The target is a MafI family immunity protein from Flavobacteriales. Its binding site is largely helical, with many acidic side chains set around a small hydrophobic patch and several lysines to one side.

Target sequence: MKTKIREIVQGIKKKHVNDPTVSTDKDLIAELLLSDISGAIEALNELDLDTLEWISSRFEAISYQLQNKEWIECLKNLLIKFPDSQILKEDIHDAVEAYYGDEGGSTQSCPKQINSLTL

The starting design is a 64-residue minibinder: QSAPARRLRRAVFRFLRHKLLRGLNYARRQAAEEGMSPERLRRIEEELRREYEEERAYYERLLQ

The two are predicted to dock like this:
Amino acid sequence: MKTKIREIVQGIKKKHVNDPTVSTDKDLIAELLLSDISGAIEALNELDLDTLEWISSRFEAISYQLQNKEWIECLKNLLIKFPDSQILKEDIHDAVEAYYGDEGGSTQSCPKQINSLTL
Amino acid sequence: QSAPARRLRRAVFRFLRHKLLRGLNYARRQAAEEGMSPERLRRIEEELRREYEEERAYYERLLQ
Repeated sequence: MKTKIREIVQGIKKKHVNDPTVSTDKDLIAELLLSDISGAIEALNELDLDTLEWISSRFEAISYQLQNKEWIECLKNLLIKFPDSQILKEDIHDAVEAYYGDEGGSTQSCPKQINSLTL
Repeated sequence: QSAPARRLRRAVFRFLRHKLLRGLNYARRQAAEEGMSPERLRRIEEELRREYEEERAYYERLLQ
């Protein structure tokens, strides 16, 4: 899993800044992570900070869909590992909030279109 | 704060982070291609991060 994620991110980094397919590439990574959560947790623990920052925008939608505590603990551990990343910190904060703050109603607002329309 | 307002706020800040990440990546590629000094690249990166902080602060006030 981690090798495929690295390949996709390296492709993203070579695209023109306004390339509309970057969002599609990020959505493909989100689908990979959702396909095998144990493999996803293992991959995230082995990925470098730069790769994580390219994919962390999708963590909120994954947290909404999974409602899985082991996933959330993985994300919190990434903040311990990379405490100075502004991008990672803010994306993970939103992803953790999606697990705790939304159990009453916001789960329904996540699953449909967010993955394909979010940057 | 309502659920739609929270979703808008998160979407806006996620867009700002994406914009920052793209700007940093572009600057780093240009530095590698042009042989830019490390000092000049660091200065560009600091400006991009400052712009992000200013935009975030503006939208934080606007979207309360």

Every statement about binding here comes from a computed assessment of a predicted structure, and nothing is measured.

The binder's first helix makes most of the starting contacts. Its Arg10 and Arg14 form salt bridges with target Glu60, and its Arg17 with target Glu90, Asp91 and Asp94. Farther along, binder Leu21, Arg22 and Asn25 gather around target Trp54. The second helix reaches target Gln86 and Glu90. Each trial alters the running best, which at first is this design.

## Trial 1: Tyrosine at 14

What does R14Y do to the interface? The modelled interface deteriorates sharply. Binder Arg14 rests against target Ser57 and pairs with Glu60, whereas tyrosine offers Glu60 only a hydrogen bond, and the binder shifts. A neutral hydroxyl is probably a poor substitute for a positive charge beside this acid.

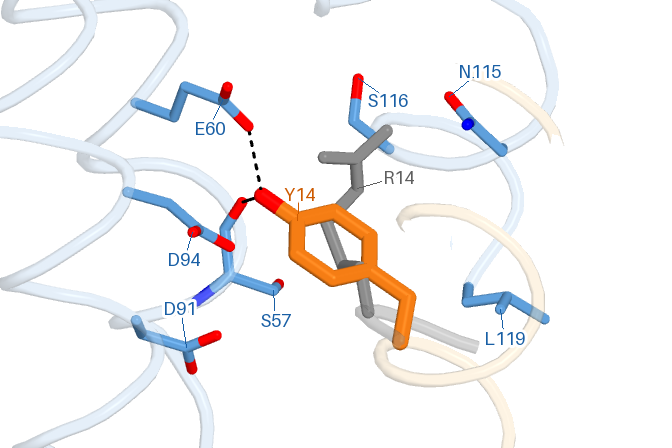
R14Y near target Ser57 and Glu60, with the old side chain gray, the new one orange and target residues blue. In every panel, a dashed line is a polar contact in that particular model; the text goes by what most predictions agree on, which may be fewer bonds.

## Trial 2: Lysine at 17

How does a swap that keeps the charge, R17K, fare? It gives a far poorer predicted binder. Binder Arg17 lies against target Ile87 and bridges Glu90, Asp91 and Asp94, but with lysine the binder cannot be placed reliably. Arginine's broad guanidinium group plausibly spans these acids in a way that a single amine cannot.

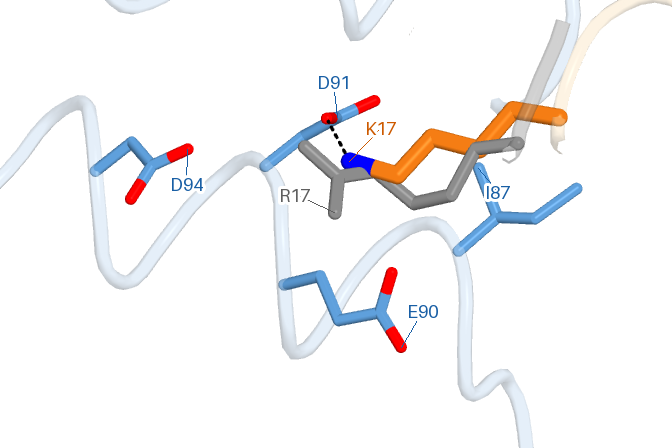
R17K with target Ile87, Glu90, Asp91 and Asp94.

## Trial 3: Positions 6 and 21

What follows from R6K/L21R? The pair is predicted to diminish binding greatly. Binder Arg6 only grazes target Asp102, and lysine there finds no lasting partner. Binder Arg21 keeps leucine's contacts with target Glu53, Trp54 and Ile87 and adds salt bridges to Asp50 and Glu53. That looks attractive, so the contacts do not explain the loss, and this trial alone cannot separate the swaps.

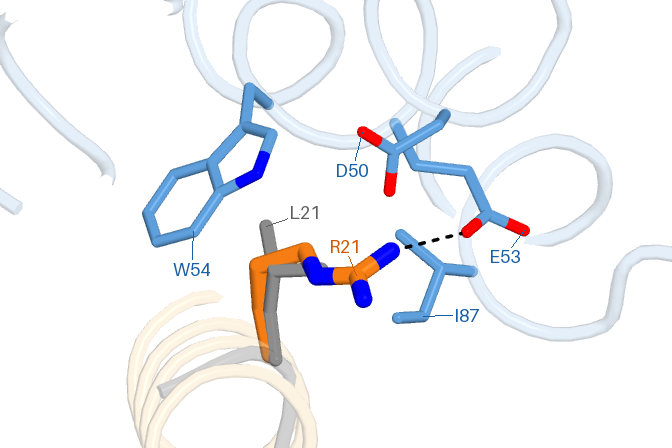
L21R with target Asp50, Glu53, Trp54 and Ile87.

## Trial 4: Two lysines

What if two arginines become lysines, in R14K/R17K? By the model, the design is far less likely to bind. No dependable arrangement emerges to compare with the original salt bridges to target Glu60, Glu90, Asp91 and Asp94. Since R17K is already damaging alone, we learn little about R14K.

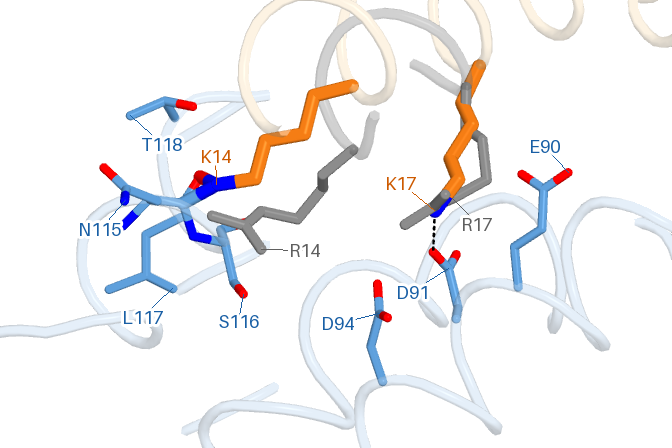
R14K/R17K with target residues including Glu90, Asp91 and Asp94.

## Trial 5: Proline at 21

How does the helix take L21P? The swap is expected to hurt badly. Binder Leu21 sits against target Glu53, Trp54 and Ile87, while the proline variant has no trustworthy placement. Proline lacks the backbone hydrogen that helical bonding needs, so it probably distorts the main contact helix.

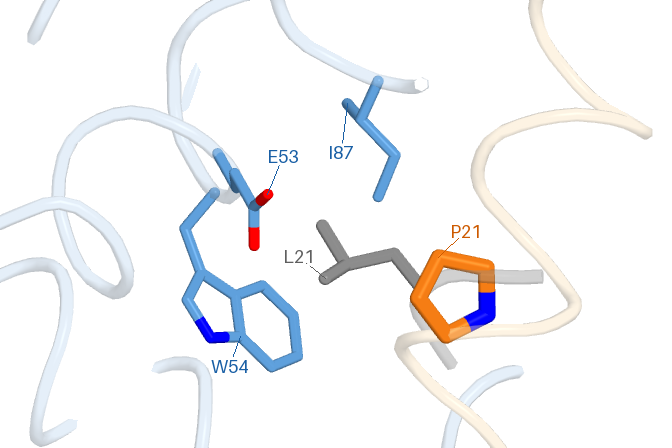
L21P beside target Glu53, Trp54 and Ile87.

## Trial 6: Arginine at 21

What does L21R do by itself? It makes a much poorer predicted binder, even without R6K. The arginine again retains leucine's neighbours and bridges target Asp50 and Glu53. One reading is that holding a charge against hydrophobic target Trp54 and Ile87 costs more than those bridges repay.

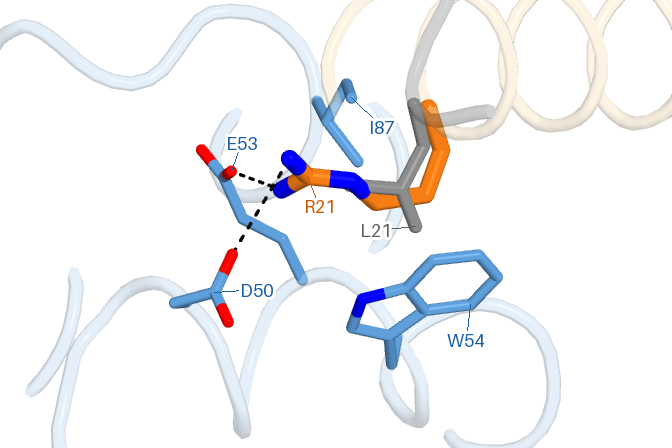
L21R among target Asp50, Glu53, Trp54 and Ile87.

## Trial 7: Glutamine at 22

And the next position along, with R22Q? This swap is predicted to boost binding greatly, and it joins the running best. Glutamine touches target Val17 and Trp54 just as arginine does. Binder Arg28 gains a salt bridge to target Asp50, but that bridge also appears in losing variants, so contacts alone do not explain the gain. A neutral side chain may simply sit more comfortably on these hydrophobic residues.

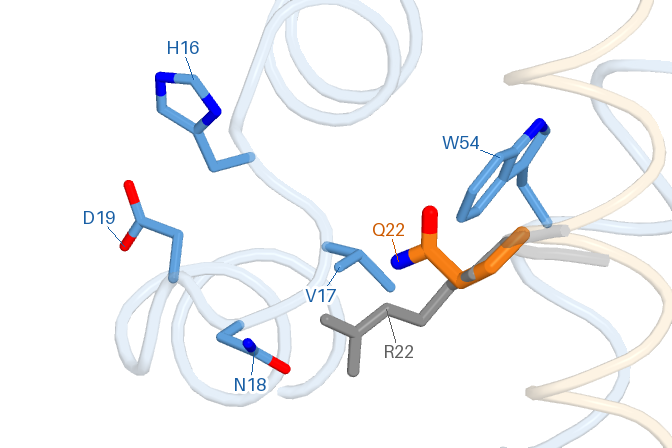
R22Q near target His16, Val17 and Trp54.

## Trial 8: Phenylalanine at 17

What comes of adding R17F to the new running best? The modelled interface deteriorates severely. Phenylalanine cannot reproduce arginine's salt bridges to target Glu90, Asp91 and Asp94, and the binder's position becomes uncertain. A ring might suit target Ile87, but the surrounding acids appear to matter more.

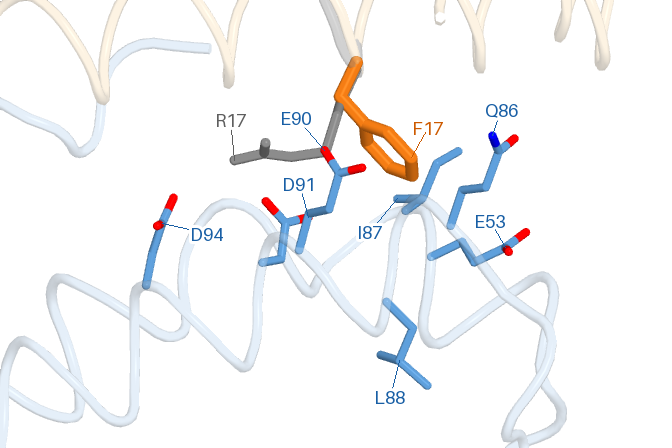
R17F laid onto the earlier design's pose, with target Ile87, Glu90, Asp91 and Asp94.

## Trial 9: Positions 10 and 20

Where does R10Q/L20W leave the design? Predicted binding is about level, and neither swap is kept. Binder Gln10 still touches target Asp94, trading arginine's salt bridge with Glu60 for a hydrogen bond to Glu97. Binder Trp20 leans on target Ile87, as leucine does, and the binder moves. Both swaps may be tolerated, or their effects may cancel.

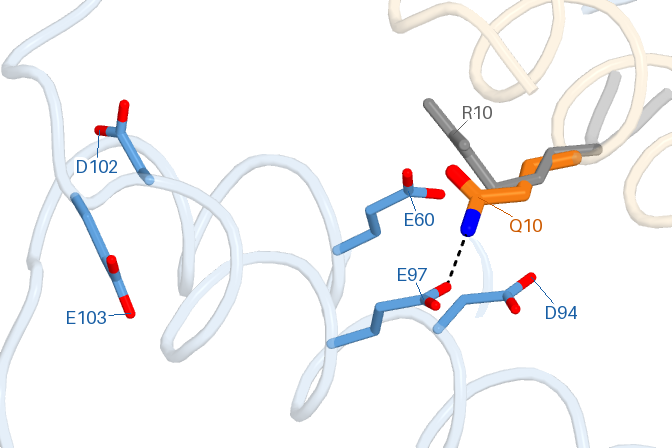
R10Q with target Glu60, Asp94 and Glu97.

## Trial 10: Arginine beside Gln22

How does L21R fare with binder Gln22 next door? It is still expected to hurt, plainly this time rather than severely. Arginine keeps the contacts with target Glu53, Trp54 and Ile87 and again bridges Asp50 and Glu53. Extra salt bridges need not improve a design when they replace a hydrophobic side chain on a hydrophobic patch.

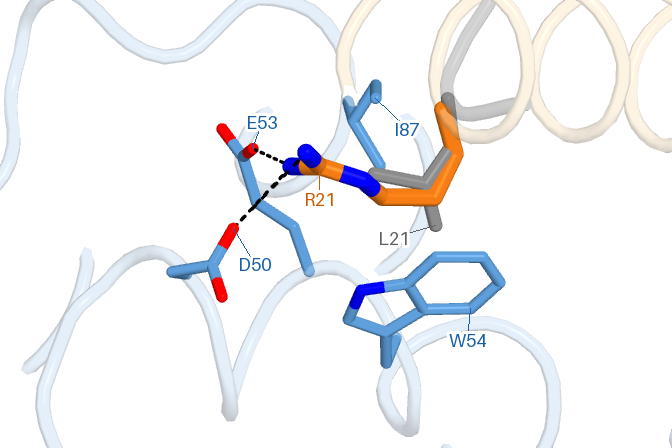
L21R against target Asp50, Glu53, Trp54 and Ile87.

## Trial 11: Glutamate at 49

What happens when R49E reverses a charge on the second helix? The result is a poorer predicted binder. In the running best, binder Arg49 lies against target Gln86, whereas glutamate makes no consistent contact. Losing that touch may matter, as may bringing negative charge toward an acidic surface.

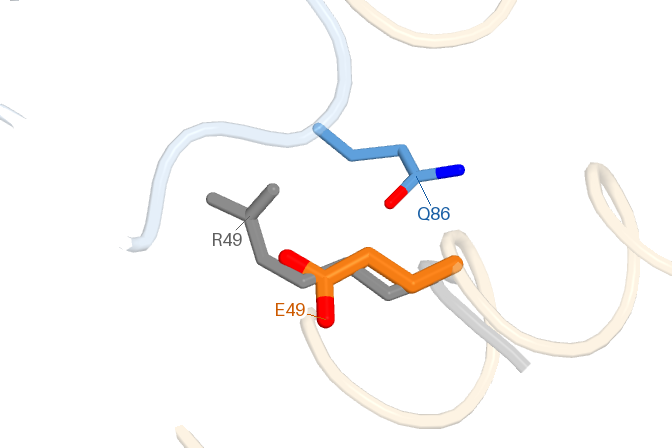
R49E and target Gln86.

## Trial 12: Glutamine at 25

What difference does the longer amide of N25Q make? Predicted binding is essentially unchanged, so the running best stands. Binder Asn25 touches target Lys13 and Trp54 and hydrogen-bonds to that lysine's backbone, while glutamine keeps only Trp54. As the binder resettles, its Arg10 gains a salt bridge to target Glu97, so gains and losses may balance.

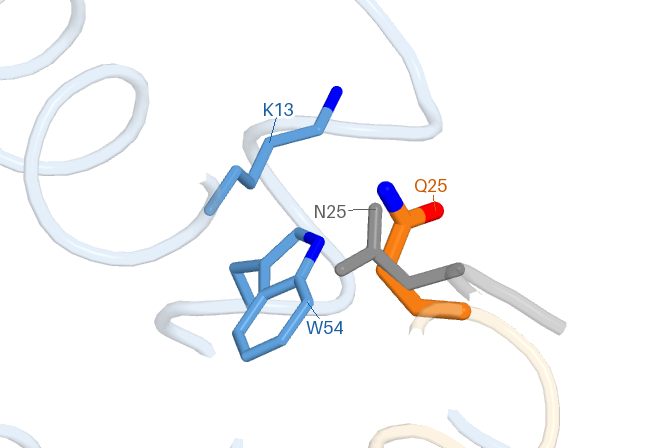
N25Q with target Lys13 and Trp54.

## Trial 13: Glutamate at 14

How does the first helix respond to the charge reversal R14E? The model finds binding far less likely. Arginine's bridge to target Glu60 is gone, and in a shifted pose the glutamate pairs with target Lys26 and Arg58 and hydrogen-bonds to Ser57. These new partners apparently cannot make up for the original arrangement.

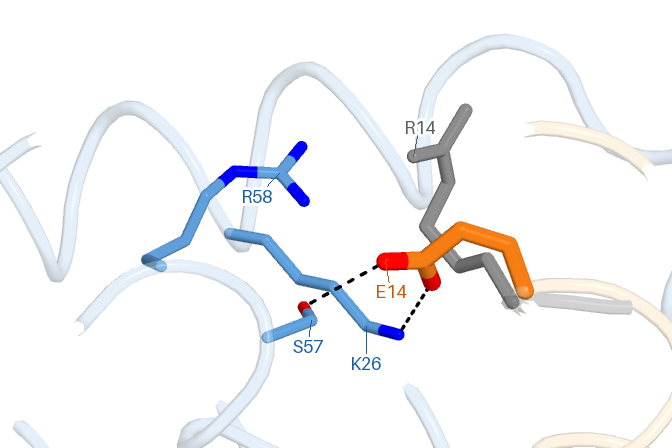
R14E with target Lys26, Ser57 and Arg58, the old binder laid onto the new pose.

## Trial 14: Positions 3 and 29

What do two peripheral swaps, A3N/R29I, bring? Together they are predicted to diminish binding. Binder Ala3 just brushes target Glu103, and binder Arg29 skims target Lys13, Lys14 and Lys15. Neither replacement holds a contact, and the binder shifts, its Phe15 leaving target Leu119. The loss cannot be assigned to either swap.

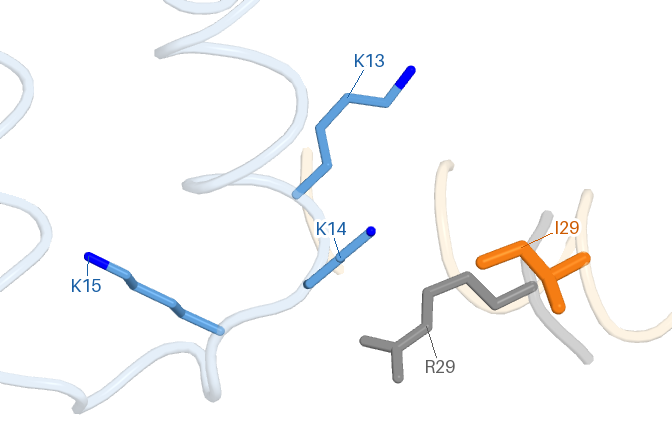
R29I near target Lys13, Lys14 and Lys15.

## Trial 15: Alanine at 17

What if R17A trims the side chain to a methyl group? The variant is a far poorer predicted binder. Alanine still touches target Ile87, but the bridges to Glu90, Asp91 and Asp94 vanish. The binder moves and its Arg14 picks up target Asp91, without rescuing the result. This supports the idea that position 17 needs arginine's reach and charge.

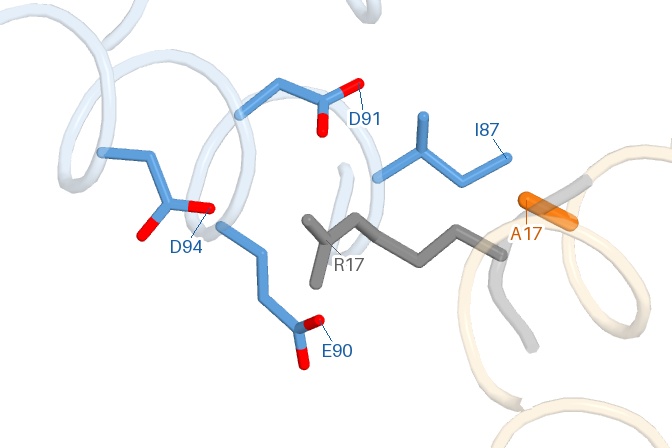
R17A with target Ile87, Glu90, Asp91 and Asp94.

## Trial 16: Positions 29 and 49

How does R29D/R49N turn out? The pair is expected to hurt greatly. Binder Arg29 lightly touches target Lys13 to Lys15, and binder Arg49 meets target Gln86, but the variant's placement is too uncertain to read new contacts. Reduced positive charge against an acidic site is a possible cause, though neither swap is isolated.

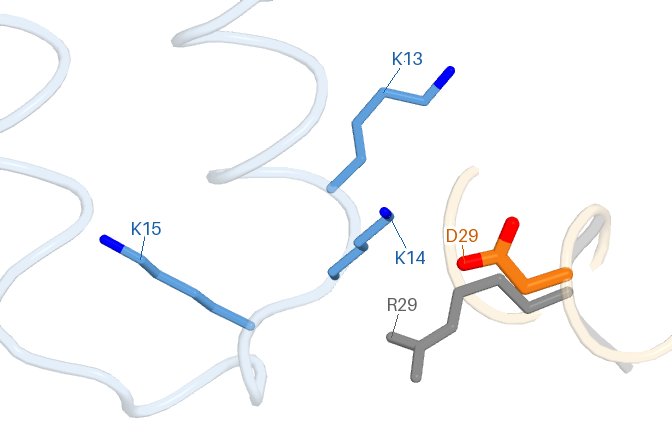
R29D laid onto the earlier design's pose, near target Lys13, Lys14 and Lys15.

## Trial 17: Histidine at 14

What does the polar ring of R14H offer? The modelled interface deteriorates steeply. Histidine stays against target Ser57 and hydrogen-bonds to its backbone, but arginine's bridge to Glu60 is lost and the pose changes. Being shorter and mostly neutral, histidine probably falls short for the same reason as tyrosine and glutamate: none supplies a positive partner for that acid.

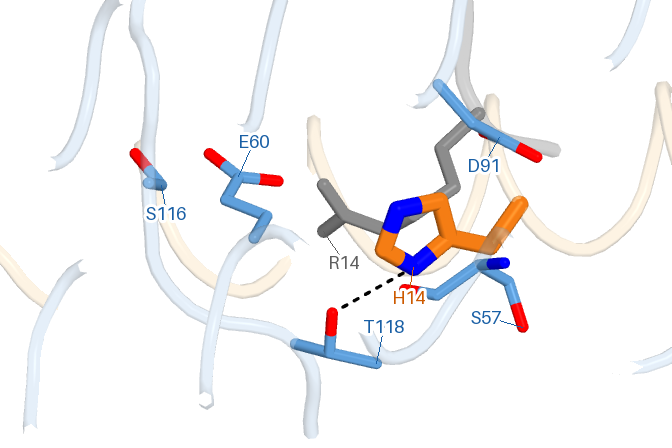
R14H near target Ser57, Glu60 and Asp91.

## Trial 18: Positions 1 and 21

What is the effect of Q1M/L21F? It yields a better predicted binder, and both swaps enter the running best. Binder position 1 has no stable contact before or after, while binder Phe21 takes over leucine's place against target Glu53, Trp54 and Ile87. The binder shifts, its Arg6 gaining a salt bridge to target Asp102 and its Leu20 leaving target Ile87. An aromatic ring fitting the hydrophobic patch is a plausible explanation, but neither swap is tested alone.

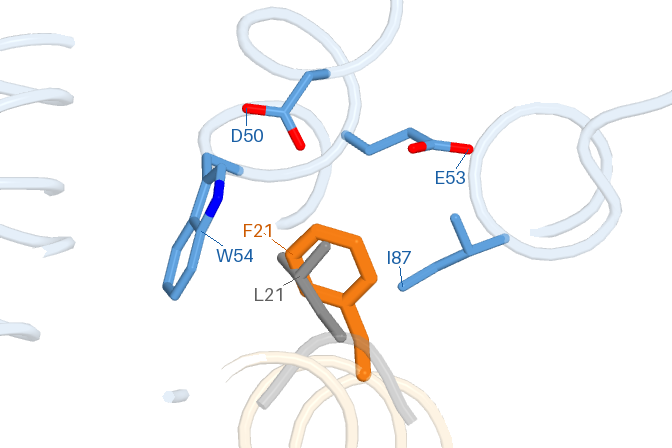
L21F with target Asp50, Glu53, Trp54 and Ile87.

## What this target wants

The best design overall carries Q1M/L21F/R22Q. It is a far better predicted binder than the start, and its interface is modelled with confidence.

Final sequence: MSAPARRLRRAVFRFLRHKLFQGLNYARRQAAEEGMSPERLRRIEEELRREYEEERAYYERLLQ

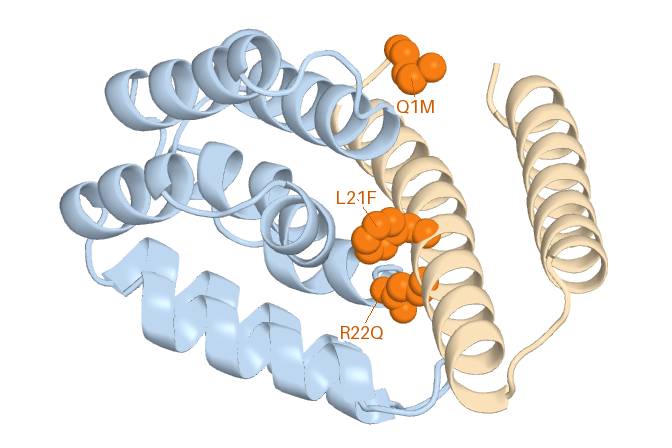
The whole final complex, with the target pale blue, the binder pale orange and the side chains that differ from the start as orange spheres.

The predictions favor a helix that presents arginines to the target's acids and uncharged side chains to its hydrophobic patch. Binder Arg14 pairs with target Glu60, and binder Arg17 with target Glu90, Asp91 and Asp94. Every variant that replaces either is predicted to bind far more poorly, even with lysine at 17.

Beside target Trp54, the predictions favor a hydrophobic residue at binder position 21, either leucine or the phenylalanine of the best design, and neutral glutamine over arginine at 22. R22Q is the only swap that improves the prediction when tested alone.

Around this core, binder Arg6, Arg10 and Arg56 add salt bridges in the final model, and binder Arg29 hydrogen-bonds to the target backbone from Lys13 to Lys15. Binder positions 10, 20 and 25 seem to allow some variation, though 10 and 20 are only changed together.

The predictions argue against proline in the contact helix, arginine at binder positions 21 or 22, and acidic residues at 14 or 49. They also suggest caution in removing binder Arg29, although that evidence comes from paired swaps. Above all, they favor matching each side chain to its whole neighbourhood, since a new salt bridge can accompany a poorer design.